Target, antibiotic biosynthesis monooxygenase: MFDYLAYNELRGMVVVRIWEGRVPKEKADEYGKFLIERAVPDYKSVPGNLGVYILKREEGNAVKFMIITLWQDIDSIKVFAGEDYEKTKYYPEDEDFLLEFPEKVRHYELLYRE

Starting antibody Fv (heavy chain H:, light chain L:, each numbered sequentially; target residues go unprefixed): VH: EVQLQQSGPELVRPGASMKISCKASGYTFTNFFMNWVKQSHGKNLEWIGLIIIDSGQTSYNQKFKGKATLTVDKSSSTAYMELLSLTSEDSAVYYCARRAYYDDGPILFAYWGQGTTLTVSS VL: QAVVTQESALTTSPGETVTLTCRSSTGAVTTSNNANWVQEKPDHLFTGLIGGTNTRAPGVPARFSGSLIGDKAALTITGAQTEDEAIYFCALKYSVDKVFGGGTKLTVL

Structure prediction before any mutation:
């Protein structure tokens, strides 16, 4: 039987940061391209970033985007997001796309990945 | 009610600097960006740039890089624009402007300050 | 840099339909240009009317509508009122930058 506590101690605590945002349907392709070209390099430039996933789904007359980022620790997230790392980091371009600006980004402990 | 109250008119000499304030009320200041716009004689409007209030990050129209500096004081709900090395070409009316939320998309210049007239006399 | 061009002046009458246009020097205006329309009334009173090409701001009368017509963005006033006499600016997005047109003075006689 796998010892879950010993497994986590060896790998460290990976943190998952999940951001969600909605854009008008007609802007979804442009926003997706912007995220890949602008945000992905910023994530990947930080030592301790372990992965980036960008997802979308239609929701009525909007498209919801989700950005899932994986980090080796919270200190790595702070390099990207600053000391108040639970606050959302926005880009100037978001003014032209986002329907709202949520204040917080949720963080999760990664229990399992294959 | 969203209100953007700007500082009063200014008369300054060439080469000086000056700072325009934009005090926000009626909404949560840090939840929005602030845009700045110049209106020259002959009614021309130019977008100067924006500031993300919560982070202080800016984006400028290339024409105004080195001319304008956007800052914010979150505790007083006030955005600022400083203009440097003033010349007669900087004489204009300057505005702060904020977007509105709406289901079909953002309305980028929904709310405007009353304007600040700057006169640079030579 | 892109140049955004509007009619310098238009005249209409109460009850008439008038269309103001907004042309881009870089080519056809598309939804990616995120056309915005603002109204200026005397003493520098600015109000946003339209964003995202065709989205009406809260509280803006339904007679105002935004669209793409041919290669241009357009603001249509269906049933113009005397209080619609104003200067109307469009703004087009190019990446993060916004470029205003020269403004159209609308006279309602």
């Amino acid at each position: 039987m796998f010892d879950y506590l010993a497994y986590n101690e060896l790998r460290g605590m990976v943190v998952v940061r999940i951001w969600e945002g909605r854009v008008p349907k007609e802007k979804a392709d442009e926003y997706g391209k912007f995220l890949i070209e602008r945000a992905v390099p910023d994530y990947k430039s930080v030592p301790g970033n372990l992965g980036v996933y960008i997802l979308k789904r239609e929701e009525g007359n909007a498209v919801k985007f989700m950005i899932i980022t994986l980090w080796q620790d919270i200190d790595s997230i702070k390099v990207f997001a600053g000391e108040d790392y639970e606050k959302t980091k926005y880009y100037p371009e978001d003014e032209d796309f986002l329907l709202e600006f949520p204040e917080k980004v949720r963080h999760y402990e990664l229990l399992y990945r294959e | 009610e969203v209100q953007l109250q700007q500082s009063g008119p200014e008369l300054v000499r060439p080469g000086a600097s000056m700072k325009i304030s934009c005090k926000a009320s009626g909404y949560t200041f840090t939840n929005f960006f602030m845009n700045w716009v110049k209106q020259s004689h002959g009614k021309n409007l130019e977008w100067i740039g924006l500031i993300i209030i919560d982070s202080g990050q800016t984006s400028y129209n290339q024409k105004f890089k080195g001319k304008a500096t956007l800052t914010v004081d979150k505790s007083s709900s006030t955005a600022y624009m400083e203009l440097l090395s003033l010349t007669s070409e900087d004489s204009a009316v300057y505005y702060c402007a904020r977007r509105a939320y709406y289901d079909d998309g953002p309305i980028l210049f929904a709310y405007w300050g009353q304007g600040t007239t700057l006169t640079v006399s030579s | 840099q892109a140049v955004v061009t509007q009619e310098s002046a238009l005249t209409t009458s109460p009850g008439e339909t008038v269309t103001l246009t907004c042309r881009s020097s870089t080519g056809a205006v598309t939804t990616s240009n995120n056309a915005n329309w603002v109204q200026e009334k005397p003493d520098h009173l600015f109000t946003g009317l339209i964003g995202g090409t065709n989205t009406r701001a809260p509280g803006v009368p339904a007679r105002f509508s935004g669209s793409l017509i041919g290669d241009k963005a357009a603001l249509t006033i269906t049933g113009a009122q005397t209080e619609d006499e104003a200067i109307y600016f469009c703004a087009l997005k190019y990446s993060v930058d916004k470029v205003f047109g020269g403004g159209t003075k609308l006279t309602v006689l």

All structures and binding outcomes here are computed, and none has been measured.

## Step 1: H:35 and H:54

Is H:N35K with H:D54Y an upgrade? No, a predicted downgrade. H:Lys35 turns a hydrogen bond with Glu95 into a salt bridge, but H:Leu50 loses touch with that glutamate. In CDR-H2, H:Tyr54 trades a salt bridge with Lys87 for packing and a hydrogen bond to the Thr88 backbone. Either loss could be responsible.

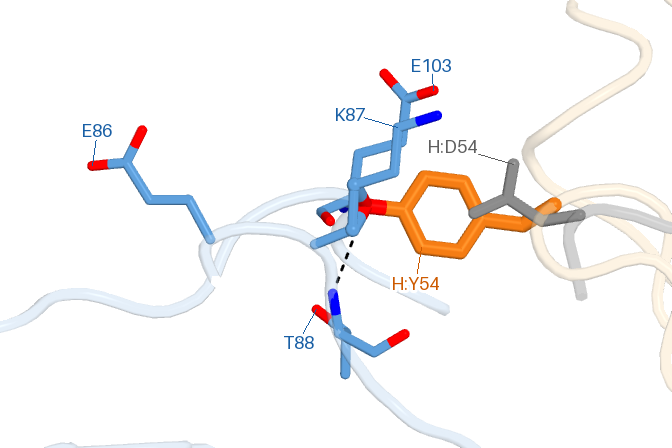
H:D54Y near Lys87 and Thr88, with the old side chain gray, the new one orange and target residues blue. Only one of the repeated predictions is pictured each time, with dashes for its possible hydrogen bonds; the discussion ignores those that don't recur across predictions.

## Step 2: H:28, H:52 and H:99

Do H:T28S, H:I52T and H:R99K compromise recognition of the target? Yes, predicted recognition suffers badly, and no reliable pose emerges. H:Thr28 has no stable contact to lose, but H:Ile52 covers Tyr90, Tyr91 and Pro92. In CDR-H3, H:Arg99 salt-bridges Glu95 and hydrogen-bonds to the backbone of Glu95 and Leu98, a network that lysine may struggle to reproduce.

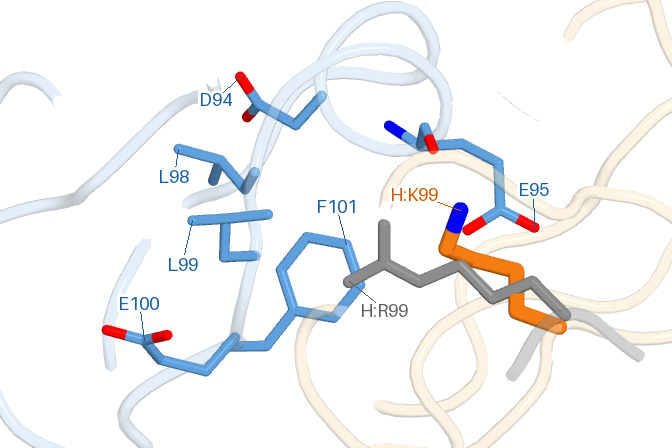
H:R99K near Glu95 and Leu98, laid onto the earlier pose.

## Step 3: H:31, H:33 and H:57

Would you expect H:N31M, H:F33W and H:Q57E to destabilise the complex? Yes, it is likely much less stable, and its pose is uncertain. H:Asn31 only grazes the target, whereas H:Phe33 in CDR-H1 fits against Tyr90, Pro92, Glu95 and Phe101. Tryptophan may be too bulky there, and replacing H:Gln57, beside Pro92, with glutamate brings negative charge toward an acidic helix.

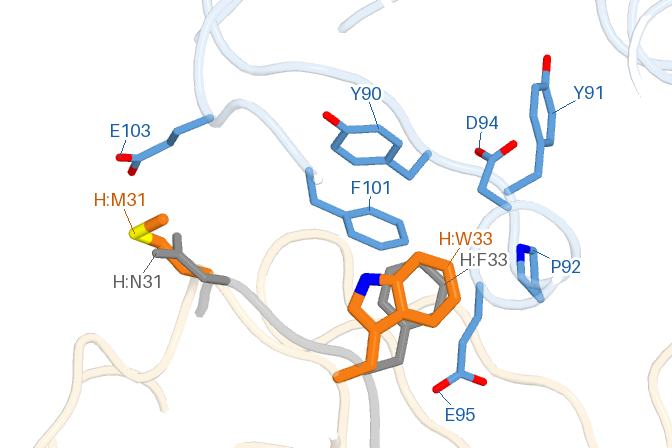
H:F33W and H:N31M near Tyr90, Pro92, Phe101 and Glu103.

## Step 4: H:31 and H:106

Is H:N31M with H:P106V an upgrade? Yes, a predicted upgrade, and it becomes the running best. H:Met31 rests against Glu103, which asparagine only brushed. H:Val106, like the proline, touches lightly, now at Glu95, Leu98 and Leu99. Credit cannot be divided, but methionine is evidently tolerated, casting suspicion on step 3's other substitutions.

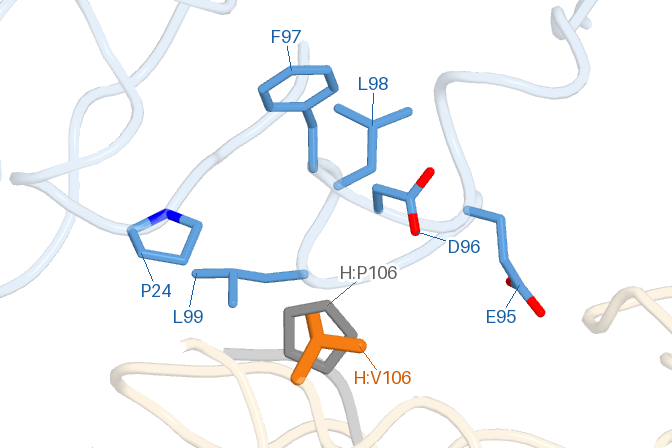
H:P106V near Glu95, Leu98 and Leu99.

## Step 5: H:99 and L:32

Do H:R99G and L:S32G compromise recognition? Yes, severely in the prediction, which yields no dependable pose. Glycine can supply neither H:Arg99's network around Glu95 nor the hydrogen bond from L:Ser32, in CDR-L1, to Glu30. The arginine, with more to lose, is the likelier cause.

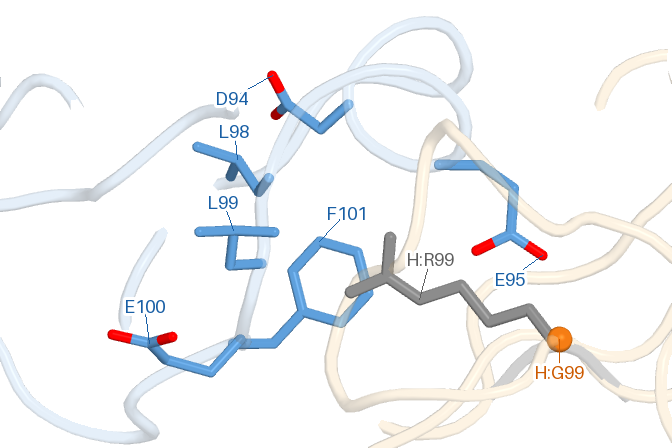
H:R99G near Glu95 and Leu98, superimposed on the earlier pose.

## Step 6: H:99, H:101 and H:104

Would you expect H:R99M, H:Y101M and H:D104T to destabilise the complex? Yes, a large loss is predicted. H:Met99 still lies against Glu95 and Phe101, but without arginine's polar bonds, suggesting that packing alone is insufficient. H:Met101 keeps Leu99 and exchanges Glu100 for Phe101, while H:Thr104 stays peripheral. Salt bridges also rearrange: L:Lys93 loses Glu30, L:Lys98 moves from Asp96 to Glu95, and H:Asp103 gains Arg22.

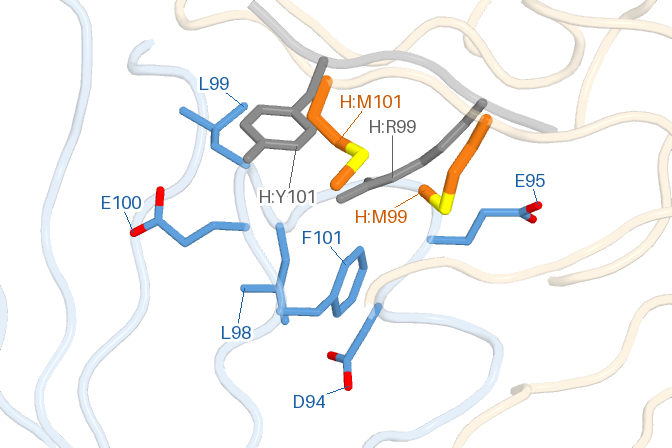
H:R99M and H:Y101M near Glu95, Leu99 and Phe101.

## Step 7: L:96

Is L:V96I an upgrade? No, more of a sidegrade in the prediction, so the running best stands. Isoleucine at this CDR-L3 position meets Pro92 and Glu93 just as valine does. One more nonpolar carbon apparently adds little.

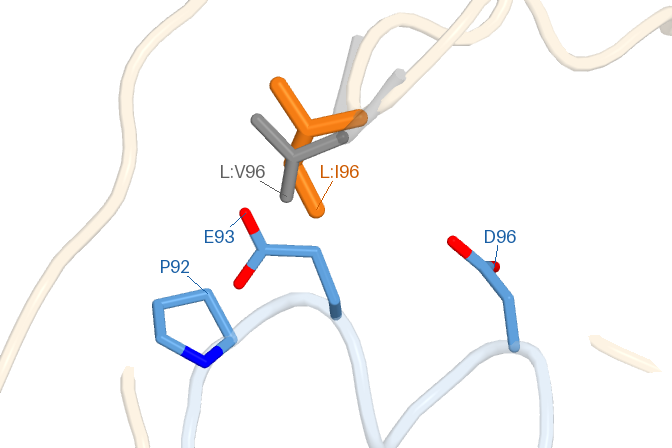
L:V96I beside Pro92 and Glu93.

## Step 8: H:104, L:34 and L:93

Do H:D104S, L:N34D and L:K93R compromise recognition? No, predicted recognition improves, and all three join the running best. H:Ser104 settles against Asn61, which aspartate only skimmed. L:Asp34 turns a faint contact with Lys27 into a salt bridge, and L:Arg93 preserves the bridge to Glu30.

The gains apparently outweigh several costs. L:Asp34 lies near the like-charged Asp96, as L:Arg93 does near Lys27. L:Thr31 and L:Ser32 lose their hydrogen bonds, and L:Val96 leaves Pro92.

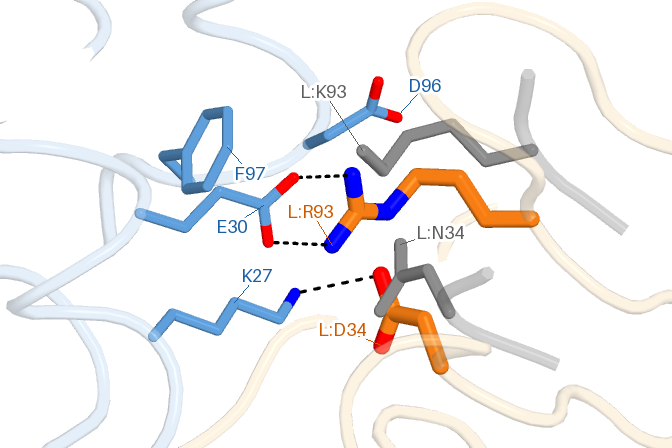
L:K93R and L:N34D near Lys27, Glu30 and Asp96.

## Step 9: H:50 and H:104

Would you expect H:L50I and H:S104G to destabilise the complex? Yes, it is likely less stable. H:Leu50 in CDR-H2 spans Pro92 and Glu95, but isoleucine, branching closer to the backbone, reaches only Glu95. H:Gly104 gives up the packing on Asn61. Either loss may matter.

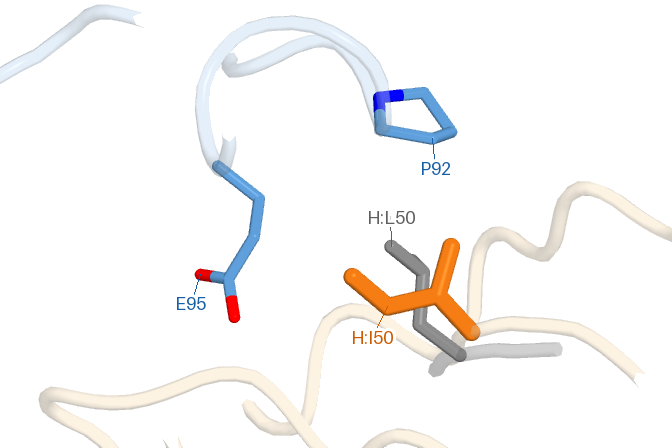
H:L50I near Pro92 and Glu95.

## Step 10: L:96

Is L:V96H an upgrade? Yes, a predicted upgrade, and the new running best. Histidine keeps Glu93, recovers Pro92 and hydrogen-bonds to the target's Asp96, while L:Asp34 no longer crowds that aspartate. Since isoleucine packed similarly without benefit, the polar bond probably makes the difference.

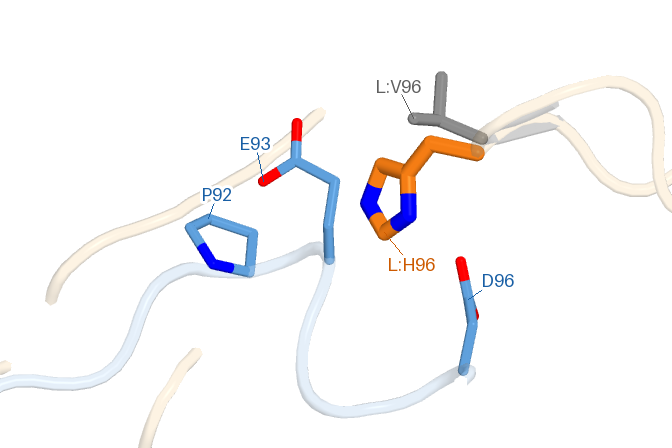
L:V96H near Pro92, Glu93 and Asp96.

## Step 11: L:34

Does L:D34E compromise recognition? Yes, predicted recognition falls sharply. Glutamate keeps both the packing and the salt bridge with Lys27, and L:Arg93's unfavorable approach to that lysine even disappears. The contacts do not explain the result, though the longer side chain may fit poorly.

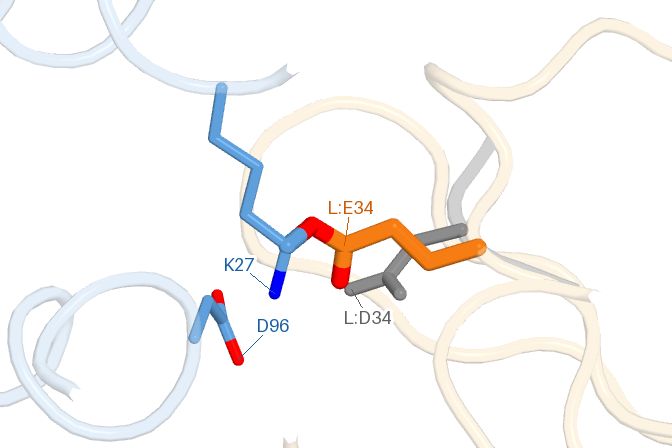
L:D34E near Lys27 and Asp96.

## Step 12: L:32 and L:93

Would you expect L:S32N and L:R93W to destabilise the complex? Yes, it is likely far less stable. L:Asn32 merely shifts a glancing contact from Glu30 to Glu26. L:Trp93 lies against Lys27, Glu30, Asp96 and Phe97 and hydrogen-bonds to Asp96, but forfeits the Glu30 salt bridge. L:His96 also loses Pro92 and its own hydrogen bond, and H:Leu108 leaves Glu95. Bulk seems a poor replacement for charge here.

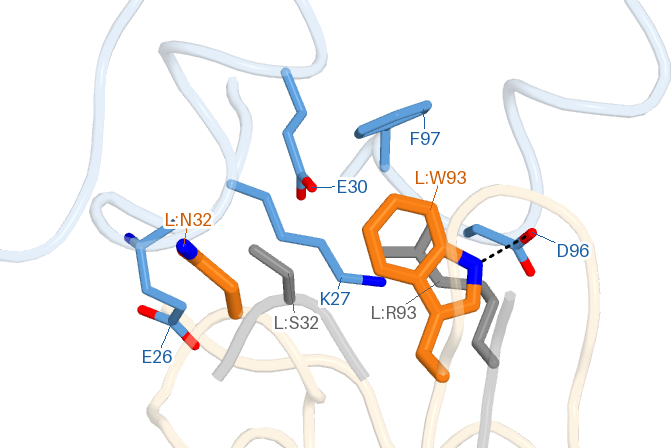
L:R93W and L:S32N near Glu26, Lys27, Glu30 and Asp96.

## Step 13: H:52 and H:108

Is H:I52P with H:L108I an upgrade? No, a predicted downgrade. In CDR-H3, H:Ile108 meets Glu95 as leucine does. Proline, however, keeps none of H:Ile52's steady packing on Tyr90, Tyr91 and Pro92, and H:Gln57 also slips off Pro92. Uncovering this hydrophobic patch is the more plausible cause.

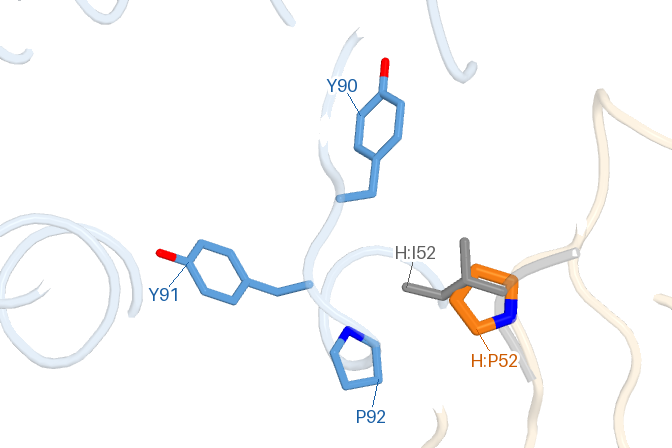
H:I52P near Tyr90, Tyr91 and Pro92.

## Step 14: H:31, H:108 and L:96

Do H:M31N, H:L108F and L:H96V compromise recognition? Yes, the predicted damage is large. Returning to L:Val96 removes the hydrogen bond to Asp96, undoing step 10, and the bulkier H:Phe108 contacts Asp96 instead of Glu95. Both may contribute. Position H:31 now only brushes Phe101 and Glu103 with either side chain.

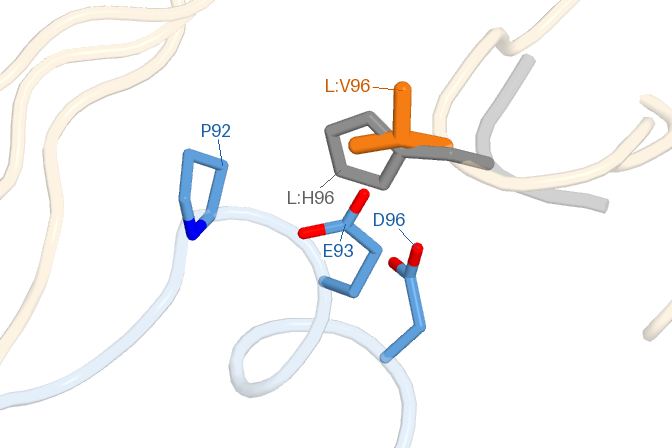
L:H96V near Pro92, Glu93 and Asp96.

## Step 15: H:50, H:54 and L:34

Would you expect H:L50W, H:D54E and L:D34S to destabilise the complex? Yes, it is likely greatly destabilised, with no trustworthy pose. Tryptophan may overfill H:Leu50's space against Pro92 and Glu95. Serine cannot salt-bridge Lys27, and glutamate lengthens the side chain that pairs with Lys87. Their effects cannot be separated.

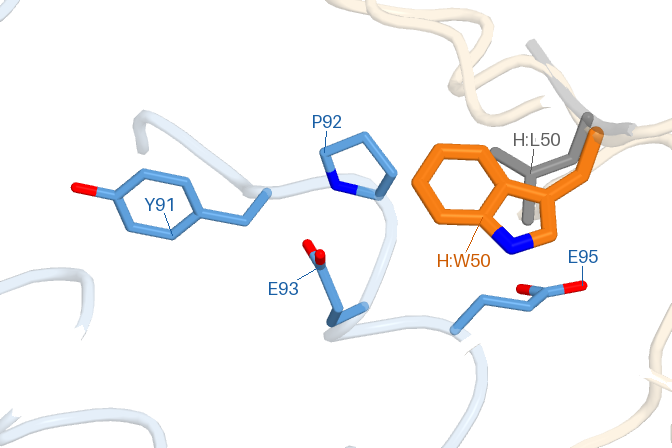
H:L50W near Pro92 and Glu95, placed on the earlier pose.

## Step 16: H:31 and L:96

Is H:M31N with L:H96D an upgrade? No, a predicted downgrade. H:31 again makes only faint contacts. L:Asp96 loses histidine's packing and hydrogen bond and sets a negative charge beside the target's Glu93, so repulsion probably contributes.

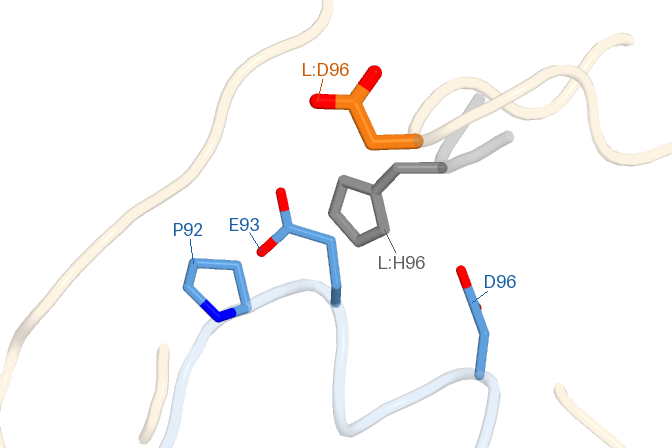
L:H96D near Pro92, Glu93 and Asp96.

## Step 17: L:31

Does L:T31F compromise recognition? No, predicted recognition is essentially unaffected, and the running best stays. Phenylalanine leans on Glu26 as threonine does, so this CDR-L1 position seems to accept a ring without profiting from it.

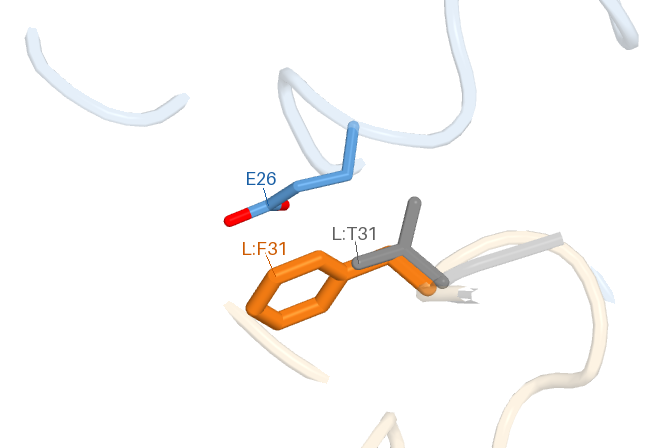
L:T31F beside Glu26.

## What the target wants

The best design overall comes from step 10 and carries H:N31M, H:D104S, H:P106V, L:N34D, L:K93R and L:V96H. Its modelled interface is confident, and it is predicted to bind far better than the start.

Final sequence: VH: EVQLQQSGPELVRPGASMKISCKASGYTFTMFFMNWVKQSHGKNLEWIGLIIIDSGQTSYNQKFKGKATLTVDKSSSTAYMELLSLTSEDSAVYYCARRAYYDSGVILFAYWGQGTTLTVSS VL: QAVVTQESALTTSPGETVTLTCRSSTGAVTTSNDANWVQEKPDHLFTGLIGGTNTRAPGVPARFSGSLIGDKAALTITGAQTEDEAIYFCALRYSHDKVFGGGTKLTVL

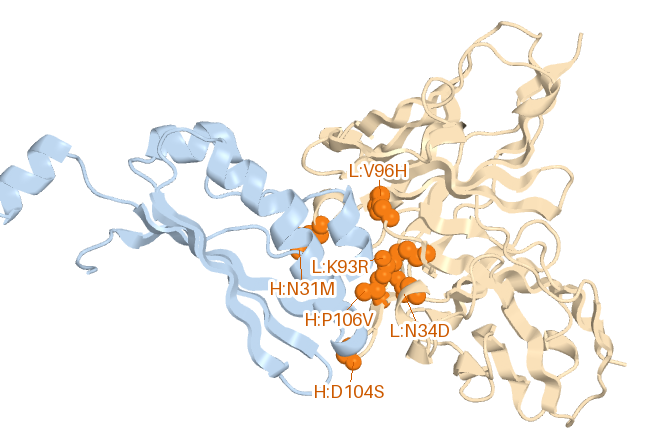
The final complex, with the target pale blue, the binder pale orange and side chains that differ from the start as orange spheres.

The predictions favor a binder centred on the acidic helix from Pro92 to Phe97. Glu95 is best served by H:Arg99, supported by H:Asn35 and H:Leu108. Every variant lacking that arginine fares far worse, though each carries other substitutions too. Around Pro92, the favored side chains are hydrophobic and of the existing size and shape: H:Phe33, H:Leu50 and H:Ile52.

Further out, the predictions favor complementary charges, with H:Asp54 at Lys87, L:Asp34 at Lys27, L:Arg93 at Glu30 and L:Lys98 at Asp96. L:His96 adds packing and a hydrogen bond, the clearest gain from a single substitution, while H:Ser104 rests on Asn61.

They argue against tryptophan at H:33, H:50 or L:93, an acid at L:96, and glutamate at L:34. Only the last is tested alone, and it shows that keeping a salt bridge does not guarantee keeping predicted affinity.